Target, a DUF1834 domain-containing protein from Neisseria: MIASIEQAIKQRLSDGLGQMVTGVFTYGGEFDGEGLAQVVNQFPAVWVMFAGIKDTTAHDTRRTRYKAIGQFTVLVGDRASGSEADSRFGGLHRHDVGTYRLMQTCRHLLTNQSLGLSIGRLKPGAAKSLFSRQMEQEAISVFALEFETDWFEDALPDGDWPRPAASDSQQAQVYADVSEYQGRTDPEYTDFKGVNIELRIPPKTHDQPADIAATVETEVKP

Starting minibinder: SKEEKEKLKKESKKLTLKYGKEEGLSEEKTEKIADEVLEEYDDNLDYFIPNPEILAMIIVAIVKS

Backbone model:
Amino acid sequence: MIASIEQAIKQRLSDGLGQMVTGVFTYGGEFDGEGLAQVVNQFPAVWVMFAGIKDTTAHDTRRTRYKAIGQFTVLVGDRASGSEADSRFGGLHRHDVGTYRLMQTCRHLLTNQSLGLSIGRLKPGAAKSLFSRQMEQEAISVFALEFETDWFEDALPDGDWPRPAASDSQQAQVYADVSEYQGRTDPEYTDFKGVNIELRIPPKTHDQPADIAATVETEVKP
Amino acid sequence: SKEEKEKLKKESKKLTLKYGKEEGLSEEKTEKIADEVLEEYDDNLDYFIPNPEILAMIIVAIVKS
């Protein structure tokens, strides 16, 4: 769920910001050696990261579902060849967008969105300047934008282990990961699939075709 | 906590110097700017729990500019 939300925020901002930024990035694969080199040349830019789970509360009285309240941070950064104010407000050049414009746009794009996921609509939080400074030849401005959402996490029955589930569910992902690392699992619930049944009405011999044939199959996974 | 904050700052600086060297940047300039950025982020580090690699990336981008 966390990775899906992070990628969905990235995708929404990438689509919405267009040429206002050179890129929108996450922590994922961008920090391999080649990925990092490409990213660091990229102001104006936006970064998306998971900031943590603020709290987890029971959703029902049987405690079969819990609600996780997650926080995501969107960093916006820009630079200008002129003043520190230009890095905040934008300058004369098309690429001098300014972090205030980026901040307004990112908050507008994300506020009240579910991103096509089974999550609470994104709520904007604090927005704070992290860095705003005149350098020798450039001015740099970076802001942090907080967003909050929530999602449900299903509990295993007491004493149960992960089982196979629908392919797009949390349980299916957990089961696949646990199985890959040879963790303990429970089998899928058994369904009747078929059994081969041949009925020979006497006095027929074995060299005659069956009068009725059916297949019933039972599958049990380890 | 203050201990987690200092740990994150140390990790971020270490990665910044590593990545700056890989990018061919002056070690002296890289360290100076890293110290400045991490000091300014110090007041906000508990508010916002940055990934040390992302913070290092931002610092390296600032140095390259």
């Amino acid at each position: 769920m966390i990775a899906s939300i992070e990628q969905a925020i990235k995708q929404r901002l990438s689509d919405g910001l267009g040429q206002m930024v050179t890129g929108v990035f996450t922590y994922g694969g961008e920090f391999d050696g080649e990925g990092l080199a490409q990213v660091v040349n990229q102001f104006p830019a936006v970064w998306v990261m998971f900031a943590g789970i603020k709290d987890t509360t029971a959703h029902d009285t049987r405690r079969t579902r819990y609600k996780a309240i997650g926080q995501f941070t969107v960093l916006v950064g820009d630079r200008a060849s002129g003043s520190e104010a230009d890095s905040r407000f934008g300058g004369l050049h098309r690429h001098d967008v300014g972090t205030y414009r980026l901040m307004q746009t990112c908050r507008h794009l994300l506020t009240n969105q579910s991103l096509g996921l089974s999550i609470g609509r994104l709520k904007p939080g604090a927005a704070k300047s992290l860095f705003s400074r005149q350098m020798e030849q450039e001015a740099i401005s970076v802001f942090a934008l907080e967003f909050e959402t929530d999602w449900f996490e299903d509990a295993l029955p007491d004493g149960d282990w992960p089982r196979p589930a629908a392919s797009d569910s949390q349980q299916a992902q957990v089961y696949a990961d646990v199985s890959e690392y040879q963790g303990r699992t429970d089998p899928e619930y058994t369904d009747f699939k078929g059994v081969n049944i041949e009925l020979r009405i006497p006095p027929k011999t074995h060299d005659q075709p069956a009068d009725i044939a059916a297949t019933v199959e039972t599958e049990v996974k380890p | 906590s203050k201990e987690e904050k200092e740990k994150l700052k140390k990790e971020s600086k270490k990665l910044t110097l590593k990545y700056g060297k890989e990018e061919g940047l002056s070690e002296e300039k890289t360290e100076k700017i890293a110290d400045e950025v991490l000091e300014e982020y110090d007041d906000n580090l508990d508010y916002f729990i940055p990934n040390p690699e992302i913070l290092a990336m931002i610092i390296v981008a600032i140095v390259k500019s």

Every structure here, and every gain, loss or tie in binding, is computed rather than measured.

## Trial 1

What happens when F48Y adds a hydroxyl to a ring in the binder's helix 2?

Result: Predicted binding is about the same. Neither version has a reliably modelled position on the target, so their contacts cannot be compared. The starting design remains the template, the best design so far.

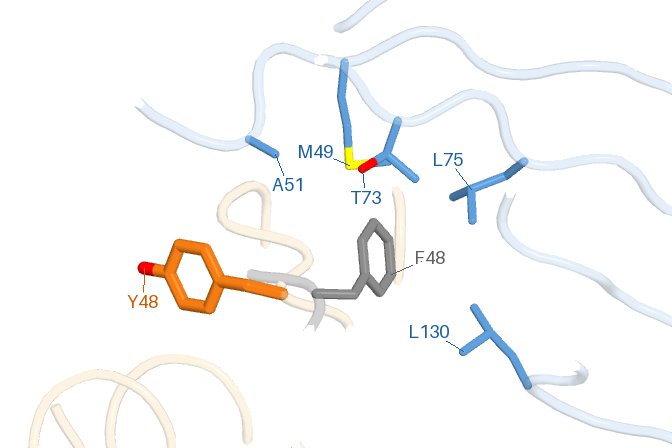
F48Y near target T73, L75 and L130, with the old side chain gray, the new one orange and target residues blue. Here and below, any dashes link polar atoms that lie close in one sampled model; only those that persist from model to model count as bonds in the text.

## Trial 2

How does Y19W+E23M+M57Q, spanning helices 1 and 3, affect binding?

Result: The variant is expected to be a stronger binder and becomes the template. It now docks in a defined way: W19 rests against target V39, M23 meets target V40, and Q57 both touches and hydrogen-bonds to target W47. Nonpolar side chains plausibly suit the valines, but no substitution can be credited alone.

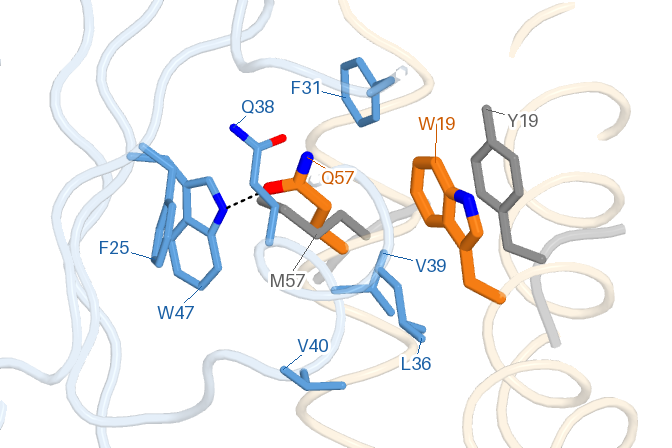
M57Q and Y19W with target L36, V39, V40 and W47.

## Trial 3

What follows from V60L, a larger aliphatic side chain in helix 3?

Result: Predicted binding is essentially unchanged, and the template stays. Neither residue keeps a consistent contact with the target here, which may explain the indifference.

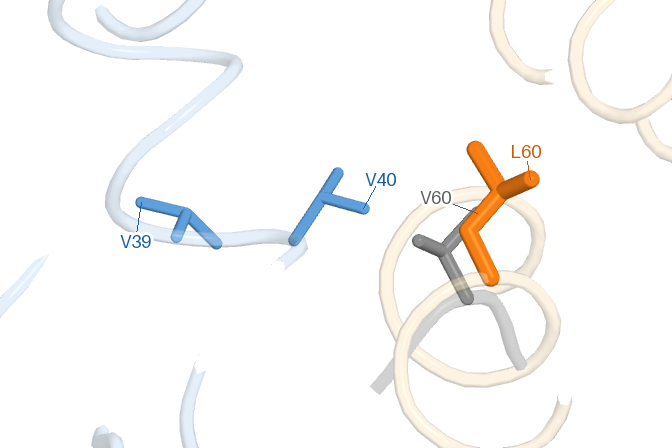
V60L beside target V39 and V40.

## Trial 4

How does a smaller aromatic side chain in helix 1, W19F, fare?

Result: The variant is expected to bind about as well, so W19 stays. Tryptophan lies against target V39 and phenylalanine against target L36, suggesting that either can find a nonpolar partner on this target helix.

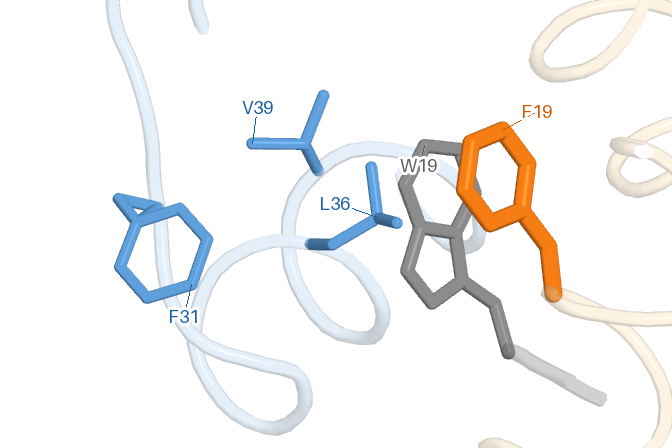
W19F with target F31, L36 and V39.

## Trial 5

What does F48A+I62V+K64I do across helices 2 and 3?

Result: Predicted binding is weaker, and the template is kept. A48 gives up the ring's packing against target L75, L130 and F131. Position 62 exchanges target F43 and I140 for F131 while keeping M135, and position 64 moves from target Q42 to V40. Binder D46 gains a salt bridge to target K128, but binder Y41 and Y47 lose hydrogen bonds. The missing ring is a plausible cause, though it is not isolated.

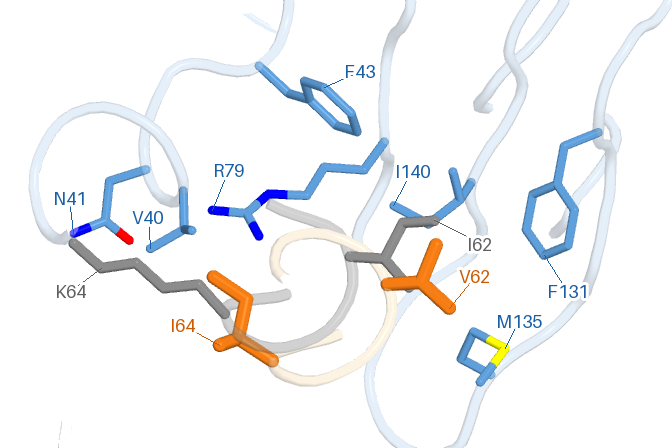
I62V and K64I with target V40, F43, F131, M135 and I140.

## Trial 6

What is the effect of I54H, which puts an imidazole in helix 3?

Result: The variant is expected to be a weaker binder, so I54 remains. Isoleucine sits against target W47 and M49. Histidine keeps both, adds target Y27 and hydrogen-bonds to the backbone of target T26. Burying a polar ring may cost more than these additions repay.

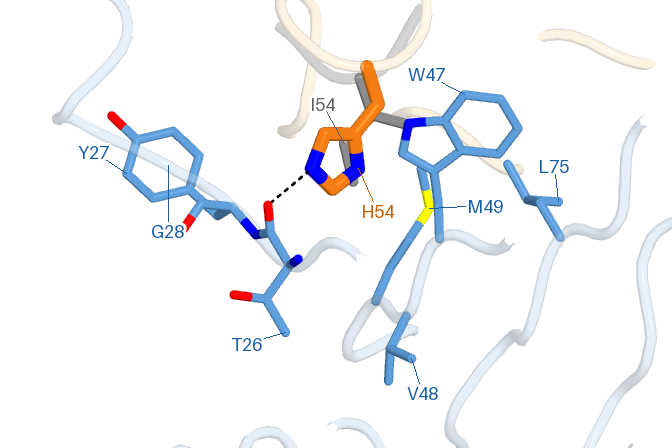
I54H among target T26, Y27, W47 and M49.

## Trial 7

How does the design respond to N44Y in helix 2?

Result: Predicted binding is weaker, and N44 is retained. Asparagine touches target L130 and hydrogen-bonds to its backbone, whereas the variant cannot be placed with confidence. A bulky ring probably cannot reproduce the small amide's fit against this strand.

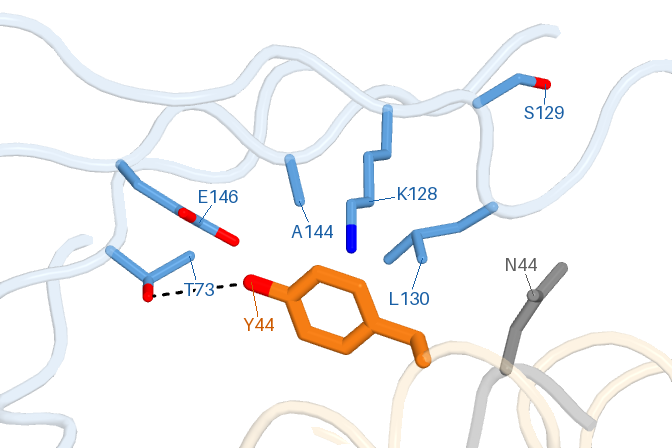
N44Y near target K128, S129 and L130.

## Trial 8

What comes of redistributing charge in helices 1 and 3 with M23E+E53I+I62K?

Result: Predicted binding is much weaker, and the template stands. In the template, M23 meets target V40, E53 meets target Y27, and I62 nestles among target F43, M135 and I140. The variant has no dependable docking position. Charges facing nonpolar patches are a likely problem, but the individual effects cannot be separated.

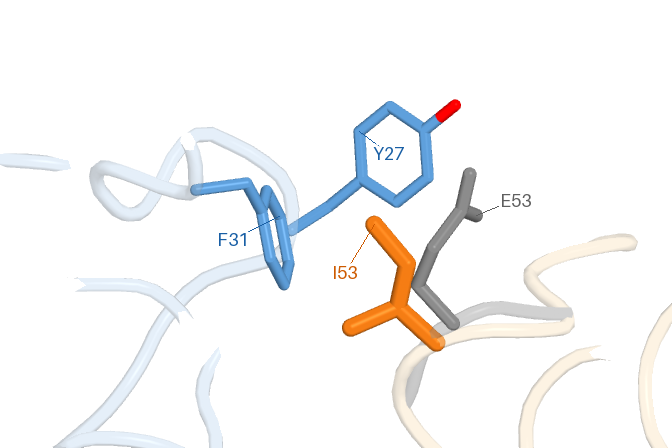
E53I near target Y27 and F31, with the variant overlaid on the template's pose.

## Trial 9

How does I33F+L45G+Q57D, in helices 2 and 3, compare with the template?

Result: It is expected to be a much weaker binder and is set aside. The template's I33, L45 and Q57 contact target M135, F131 and W47 respectively, while the variant finds no convincing placement. Phenylalanine could crowd its site, glycine could loosen the helix, and aspartate could be too short to replace glutamine.

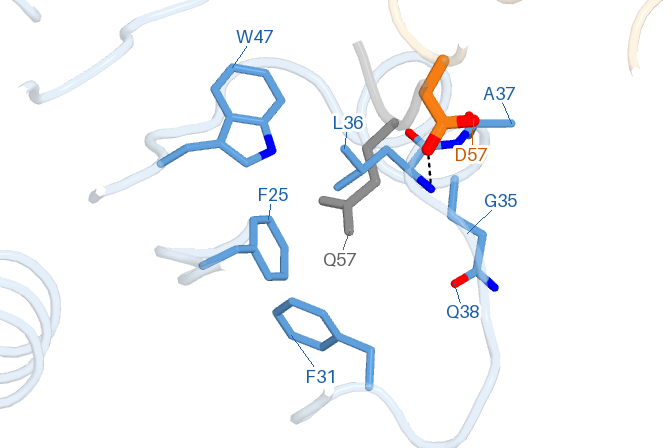
Q57D with target F31, L36 and W47.

## Trial 10

What happens when Y41V replaces a helix 2 ring with a short, branched side chain?

Result: Predicted binding is weaker, so Y41 stays. Tyrosine leans on target F131 and hydrogen-bonds to the backbone of target S132. Valine, with no hydroxyl, touches only target L130. Binder E36 also loses its salt bridge to target R133, and new packing elsewhere apparently fails to compensate.

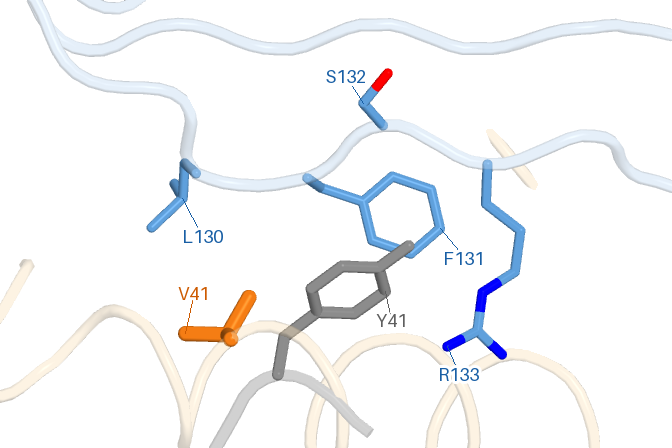
Y41V with target L130, F131, S132 and R133.

## Trial 11

What does I62V in helix 3 do on its own?

Result: Predicted binding holds about level, and the template keeps I62. Valine loses target F43 but still reaches target M135 and I140, which seems sufficient. This points toward F48A, K64I or the combination as the trouble in trial 5.

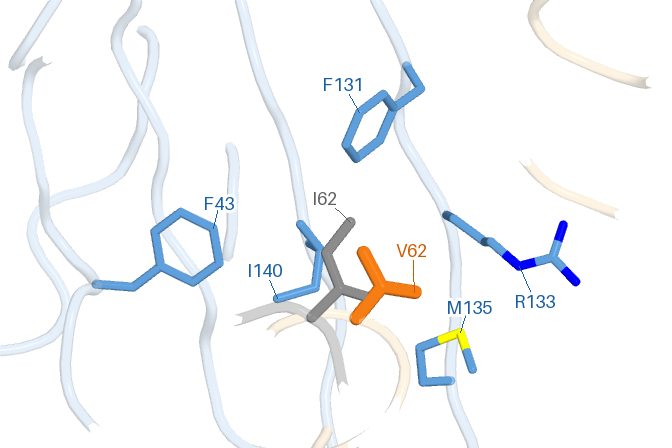
I62V with target F43, M135 and I140.

## Trial 12

How does Y41I+N44F+V60M fare in helices 2 and 3?

Result: The variant is expected to be a weaker binder and is not kept. I41 contacts target L130 and F131, F44 contacts target L130 and A144, and M60 has no lasting partner. The side-chain hydrogen bonds to the target backbone at S132 and L130 vanish, and binder F48 leaves target L130 and F131. Nonpolar packing seems a poor replacement for those bonds, although no substitution is isolated.

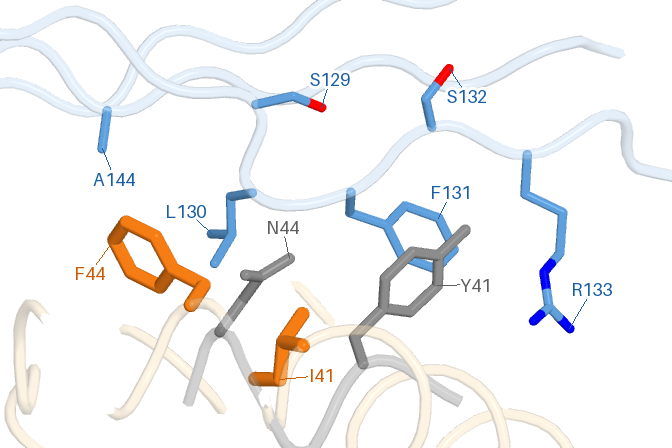
Y41I and N44F along target L130, F131, S132 and A144.

## Trial 13

What follows when E53Y swaps an acid for an aromatic ring in helix 3?

Result: Predicted binding is weaker, leaving E53 in place. Glutamate lies against target Y27, but tyrosine finds no stable partner. The binder shifts, and its Y41 and N44 lose their hydrogen bonds to the target backbone, so the cost may arise away from the substitution.

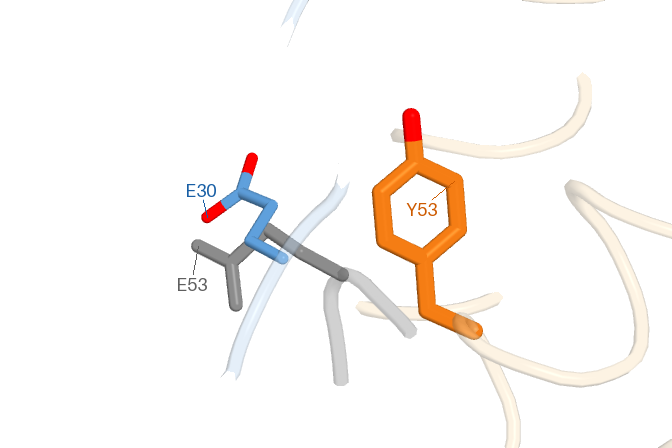
E53Y near target E30, with the template overlaid on the variant's pose.

## Trial 14

How does I62M, an unbranched side chain in helix 3, affect binding?

Result: Predicted binding is stronger, and M62 joins the template. Methionine keeps target F43 and M135 and trades target I140 for R133, while binder K29 gains a salt bridge to target E136. With valine making little difference, extra reach and flexibility may be what helps.

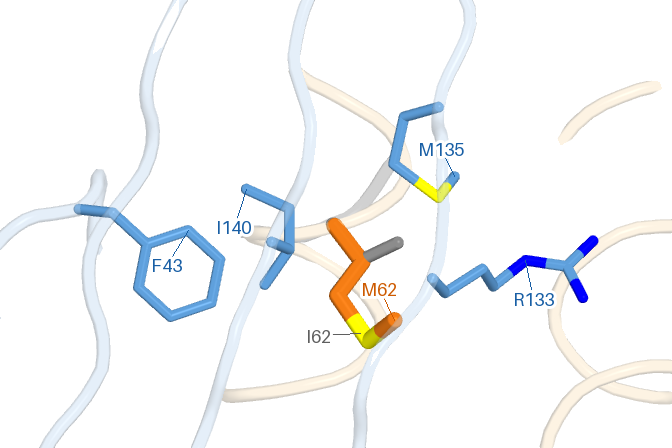
I62M among target F43, R133, M135 and I140.

## Trial 15

What is the effect of F48S, a small polar residue in helix 2?

Result: The variant is expected to be a much weaker binder, so F48 stays. The ring covers target L75, L130 and F131, whereas serine makes no persistent contact and probably leaves a hollow. Binder Y41 also loses its hydrogen bond to target S132. This supports the suspicion about F48A in trial 5.

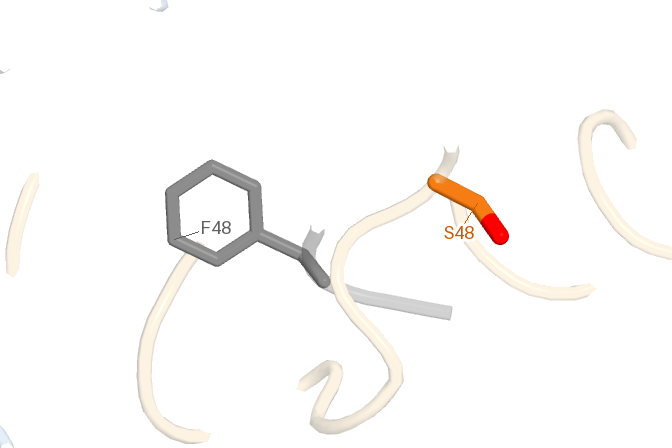
F48S with the template overlaid on the variant's pose and no target residue close enough to draw.

## Trial 16

What happens when K64M removes a charge at the end of helix 3?

Result: The variant is expected to be a stronger binder and becomes the template. Lysine only grazes target V40 and N41, while methionine settles against V40, plausibly a better nonpolar match. Binder N44 adds a hydrogen bond to target K128, and binder I58 reaches target V142. Isoleucine also met V40 in trial 5, where accompanying substitutions obscure its effect.

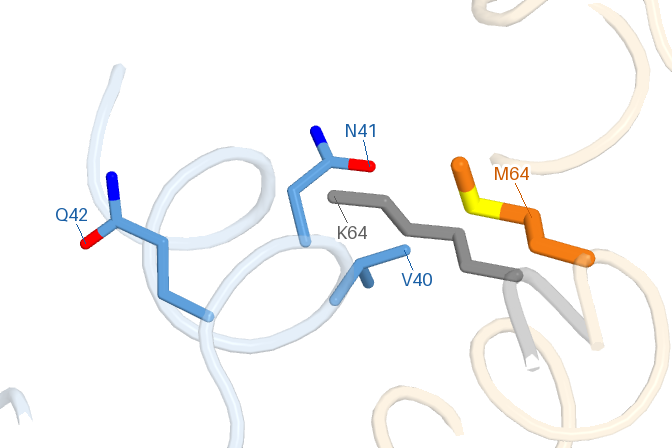
K64M beside target V40, N41 and Q42.

## Trial 17

What does S65N do at the binder's C-terminus?

Result: Predicted binding is weaker, and S65 remains. Serine tucks against target M135 and I140 while its backbone hydrogen-bonds to those of target Q137 and E138. Asparagine gains a hydrogen bond to target R79 but loses the packing and the E138 bond, perhaps because it is too large.

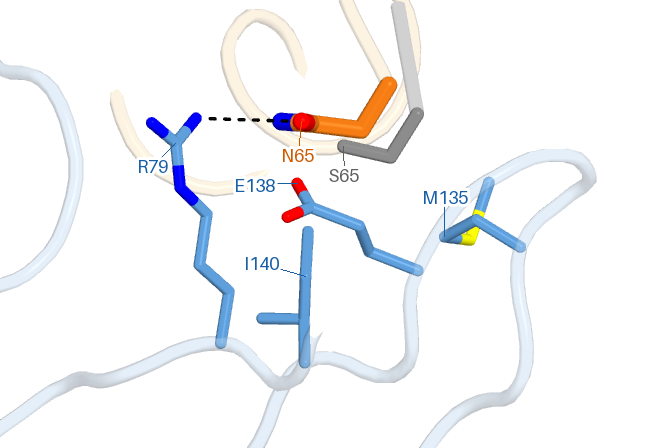
S65N with target R79, M135, E138 and I140.

## The resulting design

The best design carries Y19W+E23M+M57Q+I62M+K64M. It has a confidently modelled interface and is expected to be a much stronger binder than the starting design.

Final sequence: SKEEKEKLKKESKKLTLKWGKEMGLSEEKTEKIADEVLEEYDDNLDYFIPNPEILAQIIVAMVMS

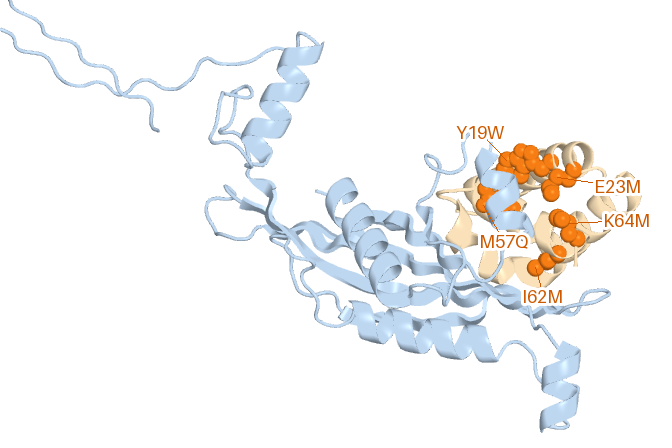
The final complex, with the target pale blue, the binder pale orange and the substituted side chains as orange spheres.

## What this target wants

The predictions favor a helix 2 that pairs nonpolar packing with hydrogen bonds to the target strand from K128 to R133. Binder F48 supplies a ring for target L75, L130 and F131, while Y41 and N44 supply polar groups for the target backbone. Around them, binder Y47 hydrogen-bonds to target E146, and binder E36 and E40 form salt bridges with target R133.

On the other helices, they favor nonpolar I54 against target W47, methionine at 62 near target M135, and methionine at 64 against target V40, followed by a small S65. W19, M23 and Q57 are supported as a group, with phenylalanine tolerated at 19. They disfavor small residues at 48, aliphatic residues at 41, aromatic rings at 44, tyrosine at 53, histidine at 54, asparagine at 65 and, less certainly, charges at 23 and 62.